Q: The target is a phage protein with this sequence: MKDMLGNIYELLCNNEYIKNMTFNDETEEYRIKYYEQPETADKTGPFITIRPVDVPNEAYHGSDKELSIEHLIQIDVESKYRATCKQMQYEIKKEMKKLGFGQVNGQGLDEYFSETKRYVDARRYDGNTRIYDTQY

The starting binder is this nanobody, with each chain numbered sequentially: EVQLVESGGGLVQPGGSLTLSCAASGSTSNIQIMAWYRQAPGKKRELVAHITIGGITNYMDSVKGRFTISRDNAKNSVYLQMNSLRAEDTAVYYCAAESIGPRGPFEDHWGQGTLVTVSS

A model of the two together, with the target as the first chain:
């Protein structure tokens, strides 16, 4: 089975706008990484970091017959242009919805960092999986 | 190669309006961002406004509500409508574009600039 982060990665790579903005034809690599950007990462264009925020927690539904695991995933977009971050996050939100994730309202980062000269748009996405499912 | 040609600069009174235009030619299908920068004498070049291929915009704080950026993707052109002009808006305005290079790295392109003078 494919894990949840791998499912997110694959889905983002298949979005035409995200692919166009993050794929480097010379290296044949996407500017999309898990957990953190390595020091050697390509930062010459927009890039995405996907990371879990918490260890998944068990949650009840309204009955004892159904149990689920809540996942909180943060997705960061960095770019030298703020509007690029916004357009990327618009597309990311559409893709995350396909996996049953909704954006957590009122939480996020939208800041400029002078040390890197890039904007960061960070958003959190909340989703549930069933406990009997071996995926995240 | 992408070439950018600005037009519409000139002398205007405080409180007046001016529209800048920039036409892109050449390999324009890979342009993702079109932007306006400005540079006043003795100051660093600063980003005034930019717009994505999807139409999402961003403005520097001092021009919000006064300036409007727009683009016509069919004509590969970007416009800056400047209203309520102030002496501080006097600068050379540069059109810029960011494109995806043929081998993947993003590339910046710049116009030659157009002078806007707001006389006080």
């Amino acid at each position: 089975m494919k894990d949840m982060l791998g499912n997110i990665y694959e889905l983002l790579c298949n979005n035409e706008y995200i692919k166009n903005m993050t794929f480097n034809d010379e290296t044949e690599e996407y500017r999309i990484k898990y957990y953190e950007q390595p020091e050697t990462a390509d930062k010459t264009g927009p890039f995405i970091t996907i990371r879990p925020v918490d260890v998944p927690n068990e949650a009840y539904h309204g009955s004892d017959k159904e149990l689920s695991i809540e996942h909180l995933i943060q997705i960061d977009v960095e770019s030298k242009y703020r509007a690029t971050c916004k357009q990327m996050q618009y597309e990311i939100k559409k893709e995350m919805k396909k996996l049953g994730f909704g954006q957590v309202n009122g939480q996020g980062l939208d800041e400029y960092f002078s040390e890197t000269k890039r904007y960061v748009d960070a958003r959190r996405y909340d989703g549930n999986t069933r406990i009997y499912d071996t995926q995240y | 190669e992408v070439q950018l040609v600005e037009s519409g600069g000139g002398l205007v009174q405080p409180g007046g309006s001016l529209t800048l235009s920039c036409a892109a030619s050449g390999s324009t299908s890979n342009i993702q961002i079109m932007a306006w920068y400005r540079q006043a004498p003795g100051k660093k070049r600063e980003l005034v406004a930019h717009i994505t291929i999807g139409g999402i915009t961003n403005y520097m704080d001092s021009v919000k509500g006064r300036f409007t950026i727009s683009r016509d993707n069919a004509k590969n052109s970007v416009y800056l409508q400047m209203n309520s002009l102030r002496a501080e808006d006097t600068a050379v305005y540069y059109c810029a574009a960011e494109s995806i290079g043929p081998r993947g790295p993003f590339e910046d392109h710049w116009g030659q600039g157009t002078l806007v003078t707001v006389s006080s």

A: Every structure and binding outcome here is a prediction from a modelled interface, not a measurement.

Q: The first trial is H50E/D108H. Is it affinity-enhancing, affinity-reducing or neutral?

A: It is predicted to be strongly affinity-reducing against the reference, meaning the best design so far, here the starting one. The binder's His50, in CDR2, rests against target Tyr81 and Ala83 and hydrogen-bonds to the backbone of Arg82 and Ala83. Its Asp108, in CDR3, forms a salt bridge with target Lys80. The variant cannot be placed reliably, so its contacts are unknown. Losing the charge pair may matter, but this trial cannot separate the two mutations.

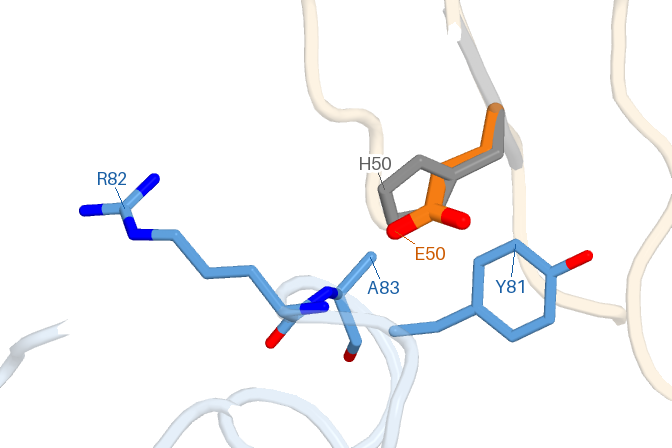
H50E is overlaid on the reference pose, with the old side chain gray, the new one orange, and target Tyr81, Arg82 and Ala83 blue. Throughout, dashed lines are the polar contacts of just the one model drawn; only those that persist from model to model count as bonds in the text.

Q: My colleague thinks R103K binds more poorly than the reference. Is that true?

A: Yes, predicted binding is far poorer. Arg103 in CDR3 meets target Glu26 through packing, a salt bridge and a hydrogen bond between their backbones. Lysine keeps the positive charge, yet yields no dependable model of the complex. Arginine's longer reach and broad guanidinium group may suit this acidic loop better, though the contacts do not explain so large a loss.

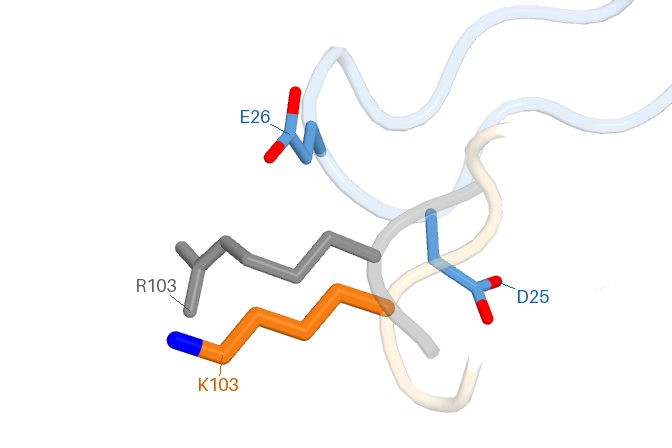
R103K is overlaid on the reference pose beside target Asp25 and Glu26.

Q: I need a binder at least as good as the reference. Does D108G clear that bar?

A: No, it is predicted to fall far short. Glycine removes the binder carboxylate that pairs with target Lys80, and no convincing bound arrangement emerges. With Asp108 changed alone, the likely inference is that this salt bridge matters, although glycine's flexibility could also loosen CDR3.

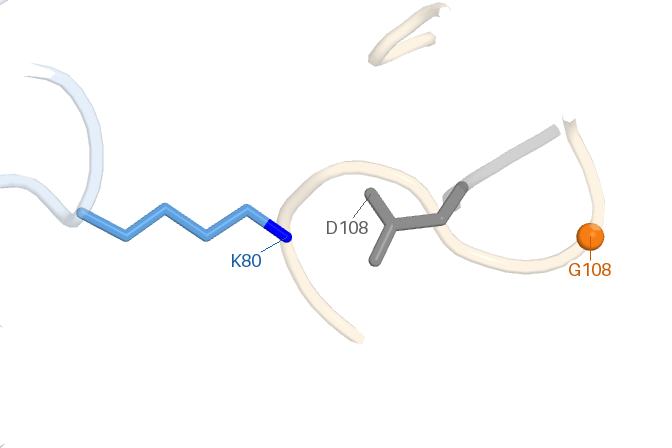
D108G is overlaid on the reference pose beside target Lys80.

Q: Does T52W reduce how well the binder holds onto the target?

A: Yes, the predicted hold is greatly reduced. Thr52 in CDR2 lies against target Ala83 and hydrogen-bonds to Gln87 on the same helix. Tryptophan replaces its small, hydroxyl-bearing side chain with a large double ring. The variant's placement is uncertain, but crowding against the helix is a plausible cause.

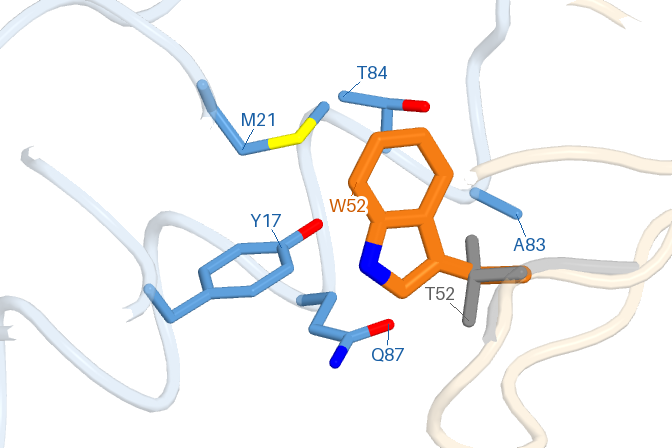
T52W is overlaid on the reference pose among target Tyr17, Met21, Ala83, Thr84 and Gln87.

Q: Does I33Y/G104L weaken the interaction?

A: Yes, it weakens the modelled interaction sharply. Ile33 in CDR1 presses against target Tyr81, while Gly104 in CDR3 only grazes target Asn24, Asp25 and Arg31. Both mutations add bulk, and the variant has no trustworthy pose. Tyrosine may crowd target Tyr81, or leucine may disturb a loop shape that glycine allows. The starting design remains the reference.

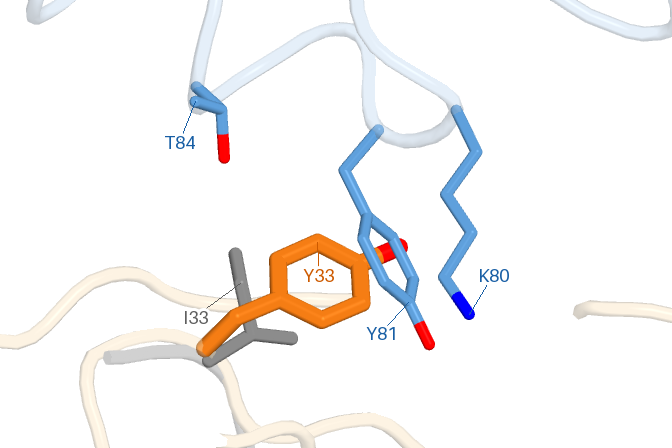
I33Y is overlaid on the reference pose near target Lys80, Tyr81 and Thr84.

Q: How would you classify the effect of F106S on affinity?

A: As affinity-enhancing, in the prediction. Phe106 in CDR3 lies against target Met21, Gly45 and Pro46, whereas Ser106 makes a backbone-to-backbone hydrogen bond with target Thr44. The binder's Ile100 gains packing against target Met21, and its Arg103 loses the backbone bond to target Glu26. Removing the ring may let CDR3 settle differently, so a large hydrophobic contact is not automatically the best use of a position. F106S is carried forward.

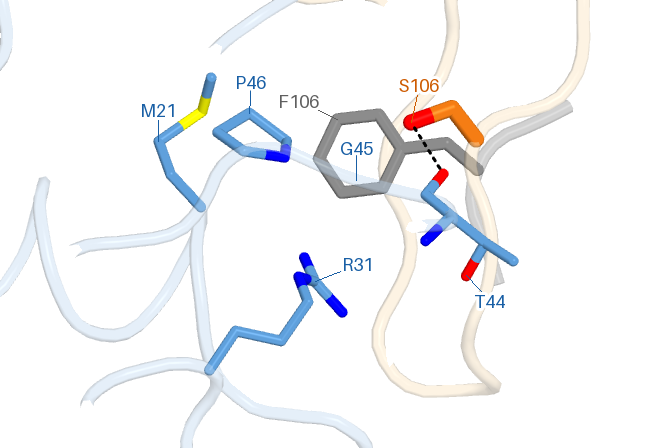
F106S is shown with target Met21, Arg31, Thr44, Gly45 and Pro46.

Q: Is my colleague right that I53W/P102N binds more poorly than this new reference?

A: Yes, it is expected to bind much more poorly. Ile53 in CDR2 only brushes target Tyr17 and Gln87, and Pro102 in CDR3 hardly reaches target Asp25. Such light contacts do not explain the loss, and the variant gives no reliable complex to inspect. Tryptophan's bulk or the loss of proline's rigidity could be responsible.

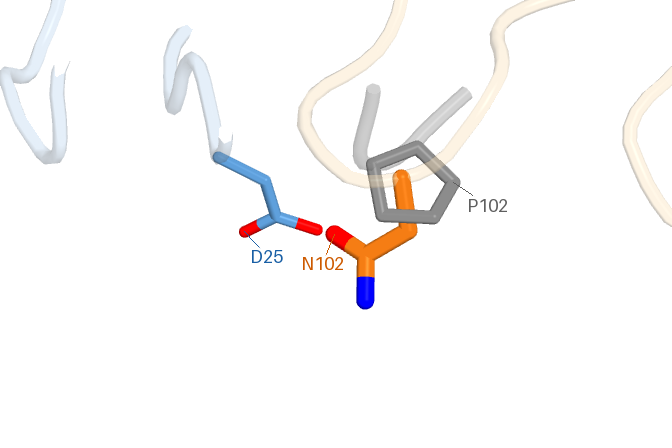
P102N is overlaid on the reference pose beside target Asp25.

Q: Does I33V at least match the reference?

A: Yes, and it is predicted to surpass it by a wide margin. Valine packs against target Tyr81 as isoleucine does, and the binder's nearby Ala35 now meets that tyrosine too. Valine is still branched and hydrophobic but is one carbon smaller, which probably lets the ring sit more snugly against CDR1. I33V joins F106S in the reference.

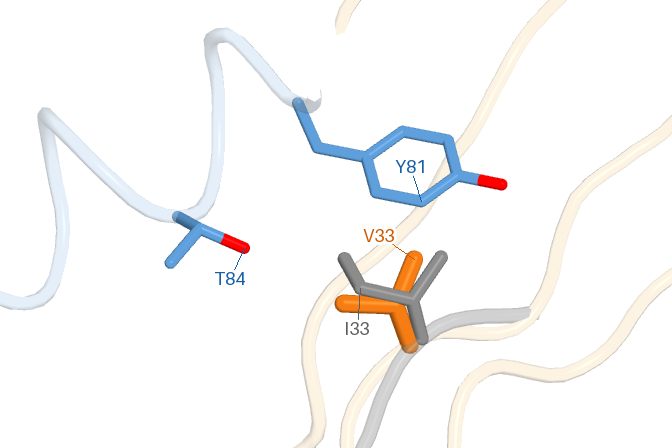
I33V is shown with target Tyr81 and Thr84.

Q: Does P105R/S106V loosen the binder's hold?

A: No, the computed hold is about the same. In the reference CDR3, Pro105 rests against target Thr44, and Ser106 hydrogen-bonds to that residue's backbone through both its own backbone and its side chain. In the variant, Arg105 finds no steady partner, and Val106 packs against target Thr44 in place of those bonds. This stretch seems tolerant, although the two effects could be cancelling. Neither mutation is kept.

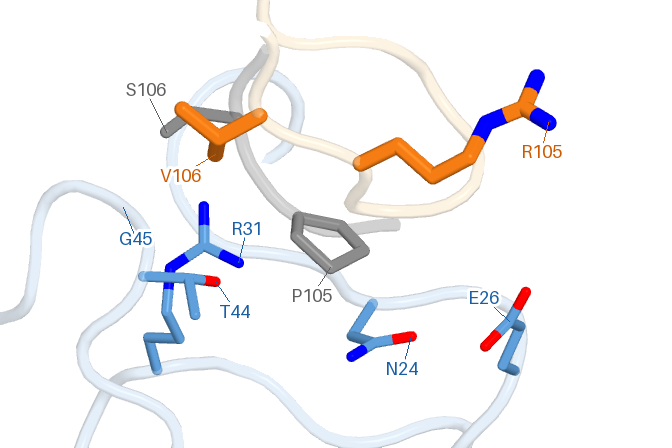
P105R/S106V is shown with target Asn24, Glu26, Arg31, Thr44 and Gly45.

Q: Does T57S/S106N weaken the interaction with the target?

A: No, the predicted interaction tightens. In CDR2, Thr57 skims target Ala83 and Lys86, and Ser57 skims only Ala83. In CDR3, Asn106 gives up serine's hydrogen bonds and only lightly touches target Arg31, Thr44 and Gly45.

The gains lie elsewhere. The binder's Pro102 now packs against target Asn20 and Phe23, and its Arg103 forms a salt bridge with target Asp25. Packing is lost between binder Glu98 and target Lys80, and between binder Pro105 and target Thr44. This suggests that CDR3 shifts, though neither mutation can be credited alone. Both enter the reference.

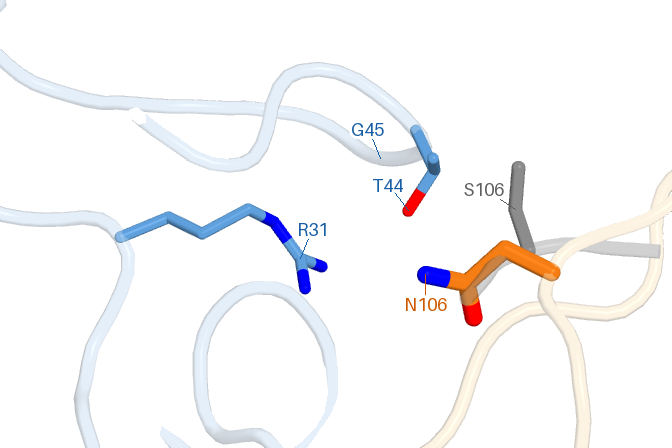
S106N is shown with target Arg31, Thr44 and Gly45.

Q: Is A35D/S57A affinity-enhancing, affinity-reducing or neutral?

A: It is predicted to be strongly affinity-reducing. The binder's Ala35 sits against target Tyr81, while its Ser57 makes only glancing contact with target Ala83. The variant cannot be positioned with confidence. Burying aspartate's charge beside an aromatic ring would cost favorable interactions with water, making A35D the likelier cause, but it is not tested alone.

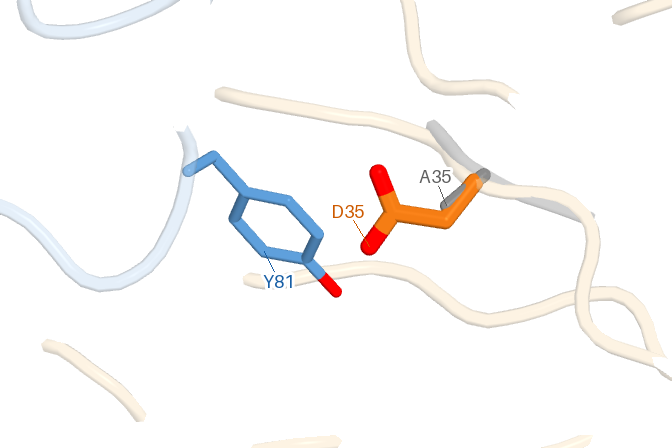
A35D is overlaid on the reference pose beside target Tyr81.

Q: My colleague expects H50E on its own to bind more poorly than the reference. Do you agree?

A: Yes, its predicted binding is poorer. Glu50 keeps histidine's packing against target Tyr81 and Ala83 and its hydrogen bonds to the backbone of Arg82 and Ala83. The binder's Thr52 gains packing against target Gln87, but its framework Tyr37 loses packing against target Tyr81. A carboxylate probably suits the surroundings of that ring less well than histidine does, even with the same partners.

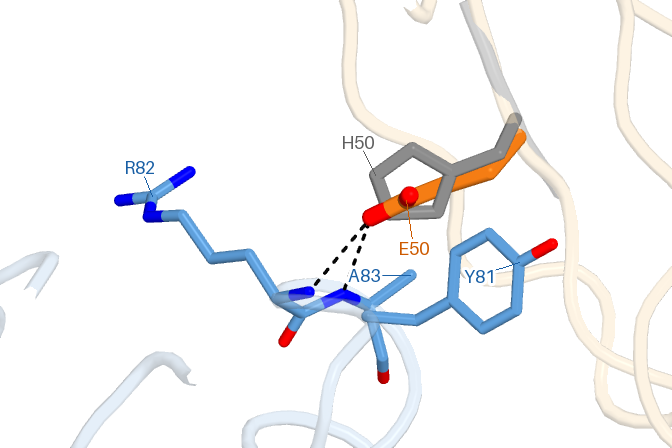
H50E is shown with target Tyr81, Arg82 and Ala83.

Q: Does I56T clear the bar set by the reference?

A: No, it falls far short in the prediction. Ile56 in CDR2 lies across Ala83, Lys86 and Gln87 of the target helix. Threonine still packs against the first two and hydrogen-bonds to Gln87, and the backbone of binder Ser57 gains a hydrogen bond to target Lys86. However, the binder's Tyr37, Ile100 and Pro102 lose packing against target Tyr81, Pro46 and Asn20, respectively. The added polar bonds apparently cannot replace isoleucine's fit, which may help seat the whole binder.

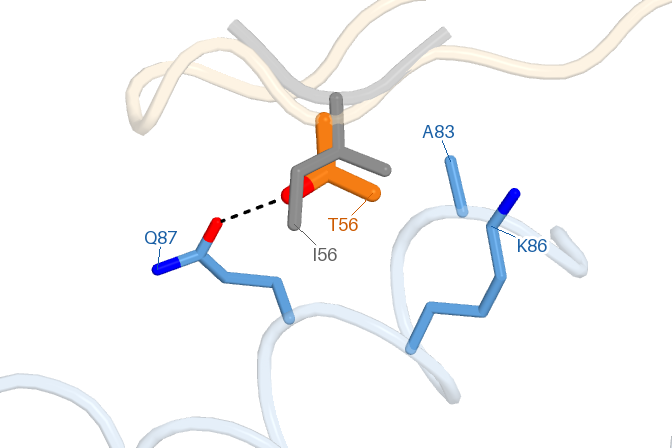
I56T is shown with target Ala83, Lys86 and Gln87.

Q: Does E98N/R103K reduce the hold on the target?

A: Yes, the modelled hold is much reduced. In CDR3, Asn98 keeps glutamate's packing against target Tyr81 but loses the salt bridge to Lys80. Lys103 rests against target Glu26, giving up arginine's packing and salt bridge with Asp25. The binder's Ala35 and Tyr37 also stop packing against target Tyr81, and its Ile100 trades target Pro46 for Asn20. Both lost charge pairs may contribute. Since R103K alone is damaging in the starting design, the share due to E98N is unclear.

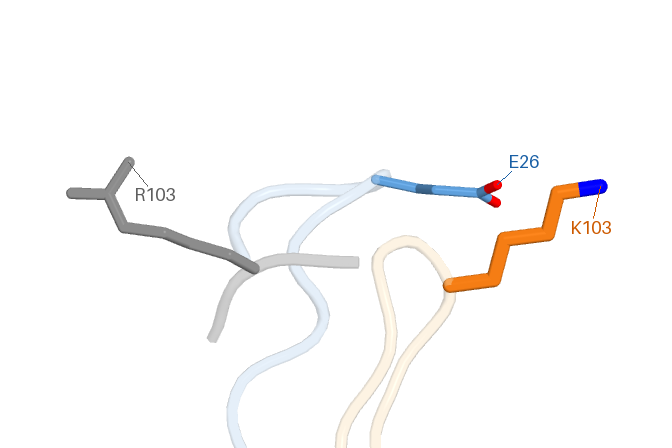
R103K is shown beside target Glu26, with the reference binder overlaid on the variant's pose.

Q: Does V33W/I56L weaken the interaction?

A: Yes, it is predicted to weaken it greatly. The binder's Val33 contacts target Tyr81, and its Ile56 spans target Ala83, Lys86 and Gln87. No reliable pose shows what replaces these contacts. Tryptophan is probably too large for position 33, consistent with valine's advantage over isoleucine and the poor showing of I33Y/G104L. Leucine's different branching may also fit the helix less well.

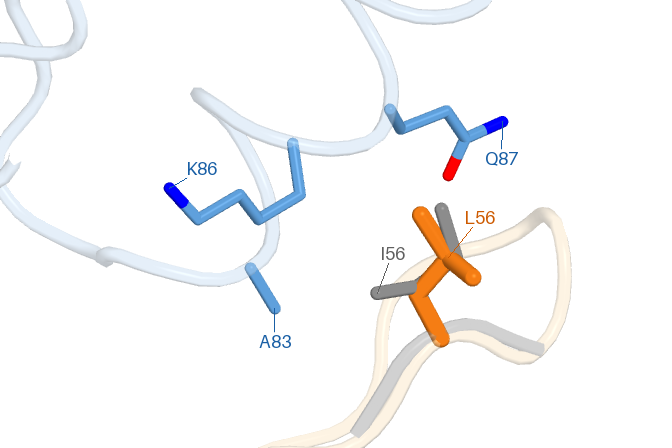
I56L is overlaid on the reference pose beside target Ala83, Lys86 and Gln87.

Q: Which design ranks best overall?

A: The one carrying I33V/T57S/F106N relative to the start. It is predicted to bind far better than the starting nanobody, and its interface is modelled with confidence.

Its sequence is: EVQLVESGGGLVQPGGSLTLSCAASGSTSNIQVMAWYRQAPGKKRELVAHITIGGISNYMDSVKGRFTISRDNAKNSVYLQMNSLRAEDTAVYYCAAESIGPRGPNEDHWGQGTLVTVSS

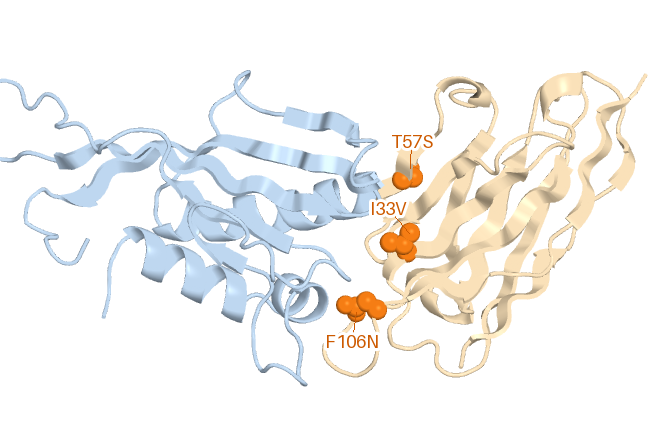
The whole final complex is shown with the target pale blue, the binder pale orange and the side chains changed by I33V/T57S/F106N as orange spheres.

Q: What does this target want from a binder?

A: The predictions favor a close fit around target Tyr81, supplied by the binder's Val33, Ala35, Tyr37, Leu47, His50 and Glu98. A small hydrophobic side chain does best at position 33, and histidine is preferred to glutamate at 50. Along the adjoining target helix, they favor compact, polar Thr52 and hydrophobic Ile56, accompanied by hydrogen bonds from binder Gly54 to target Gln87 and from binder Asn58 to target Arg82.

In CDR3, they favor complementary charges, with Glu98 and Asp108 facing target Lys80 and arginine at 103 facing the acidic loop around target Asp25. The binder's Ile100 and Pro102 add packing against target Asn20, Met21, Phe23 and Pro46, while its position 106 does better with something smaller than phenylalanine.

The predictions argue against bulk at binder position 52, threonine at 56, lysine at 103 and removing the acid at 108. Large aromatics at 33, a charge at 35 and a neutral residue at 98 also look unfavorable, though that evidence comes only from paired mutations.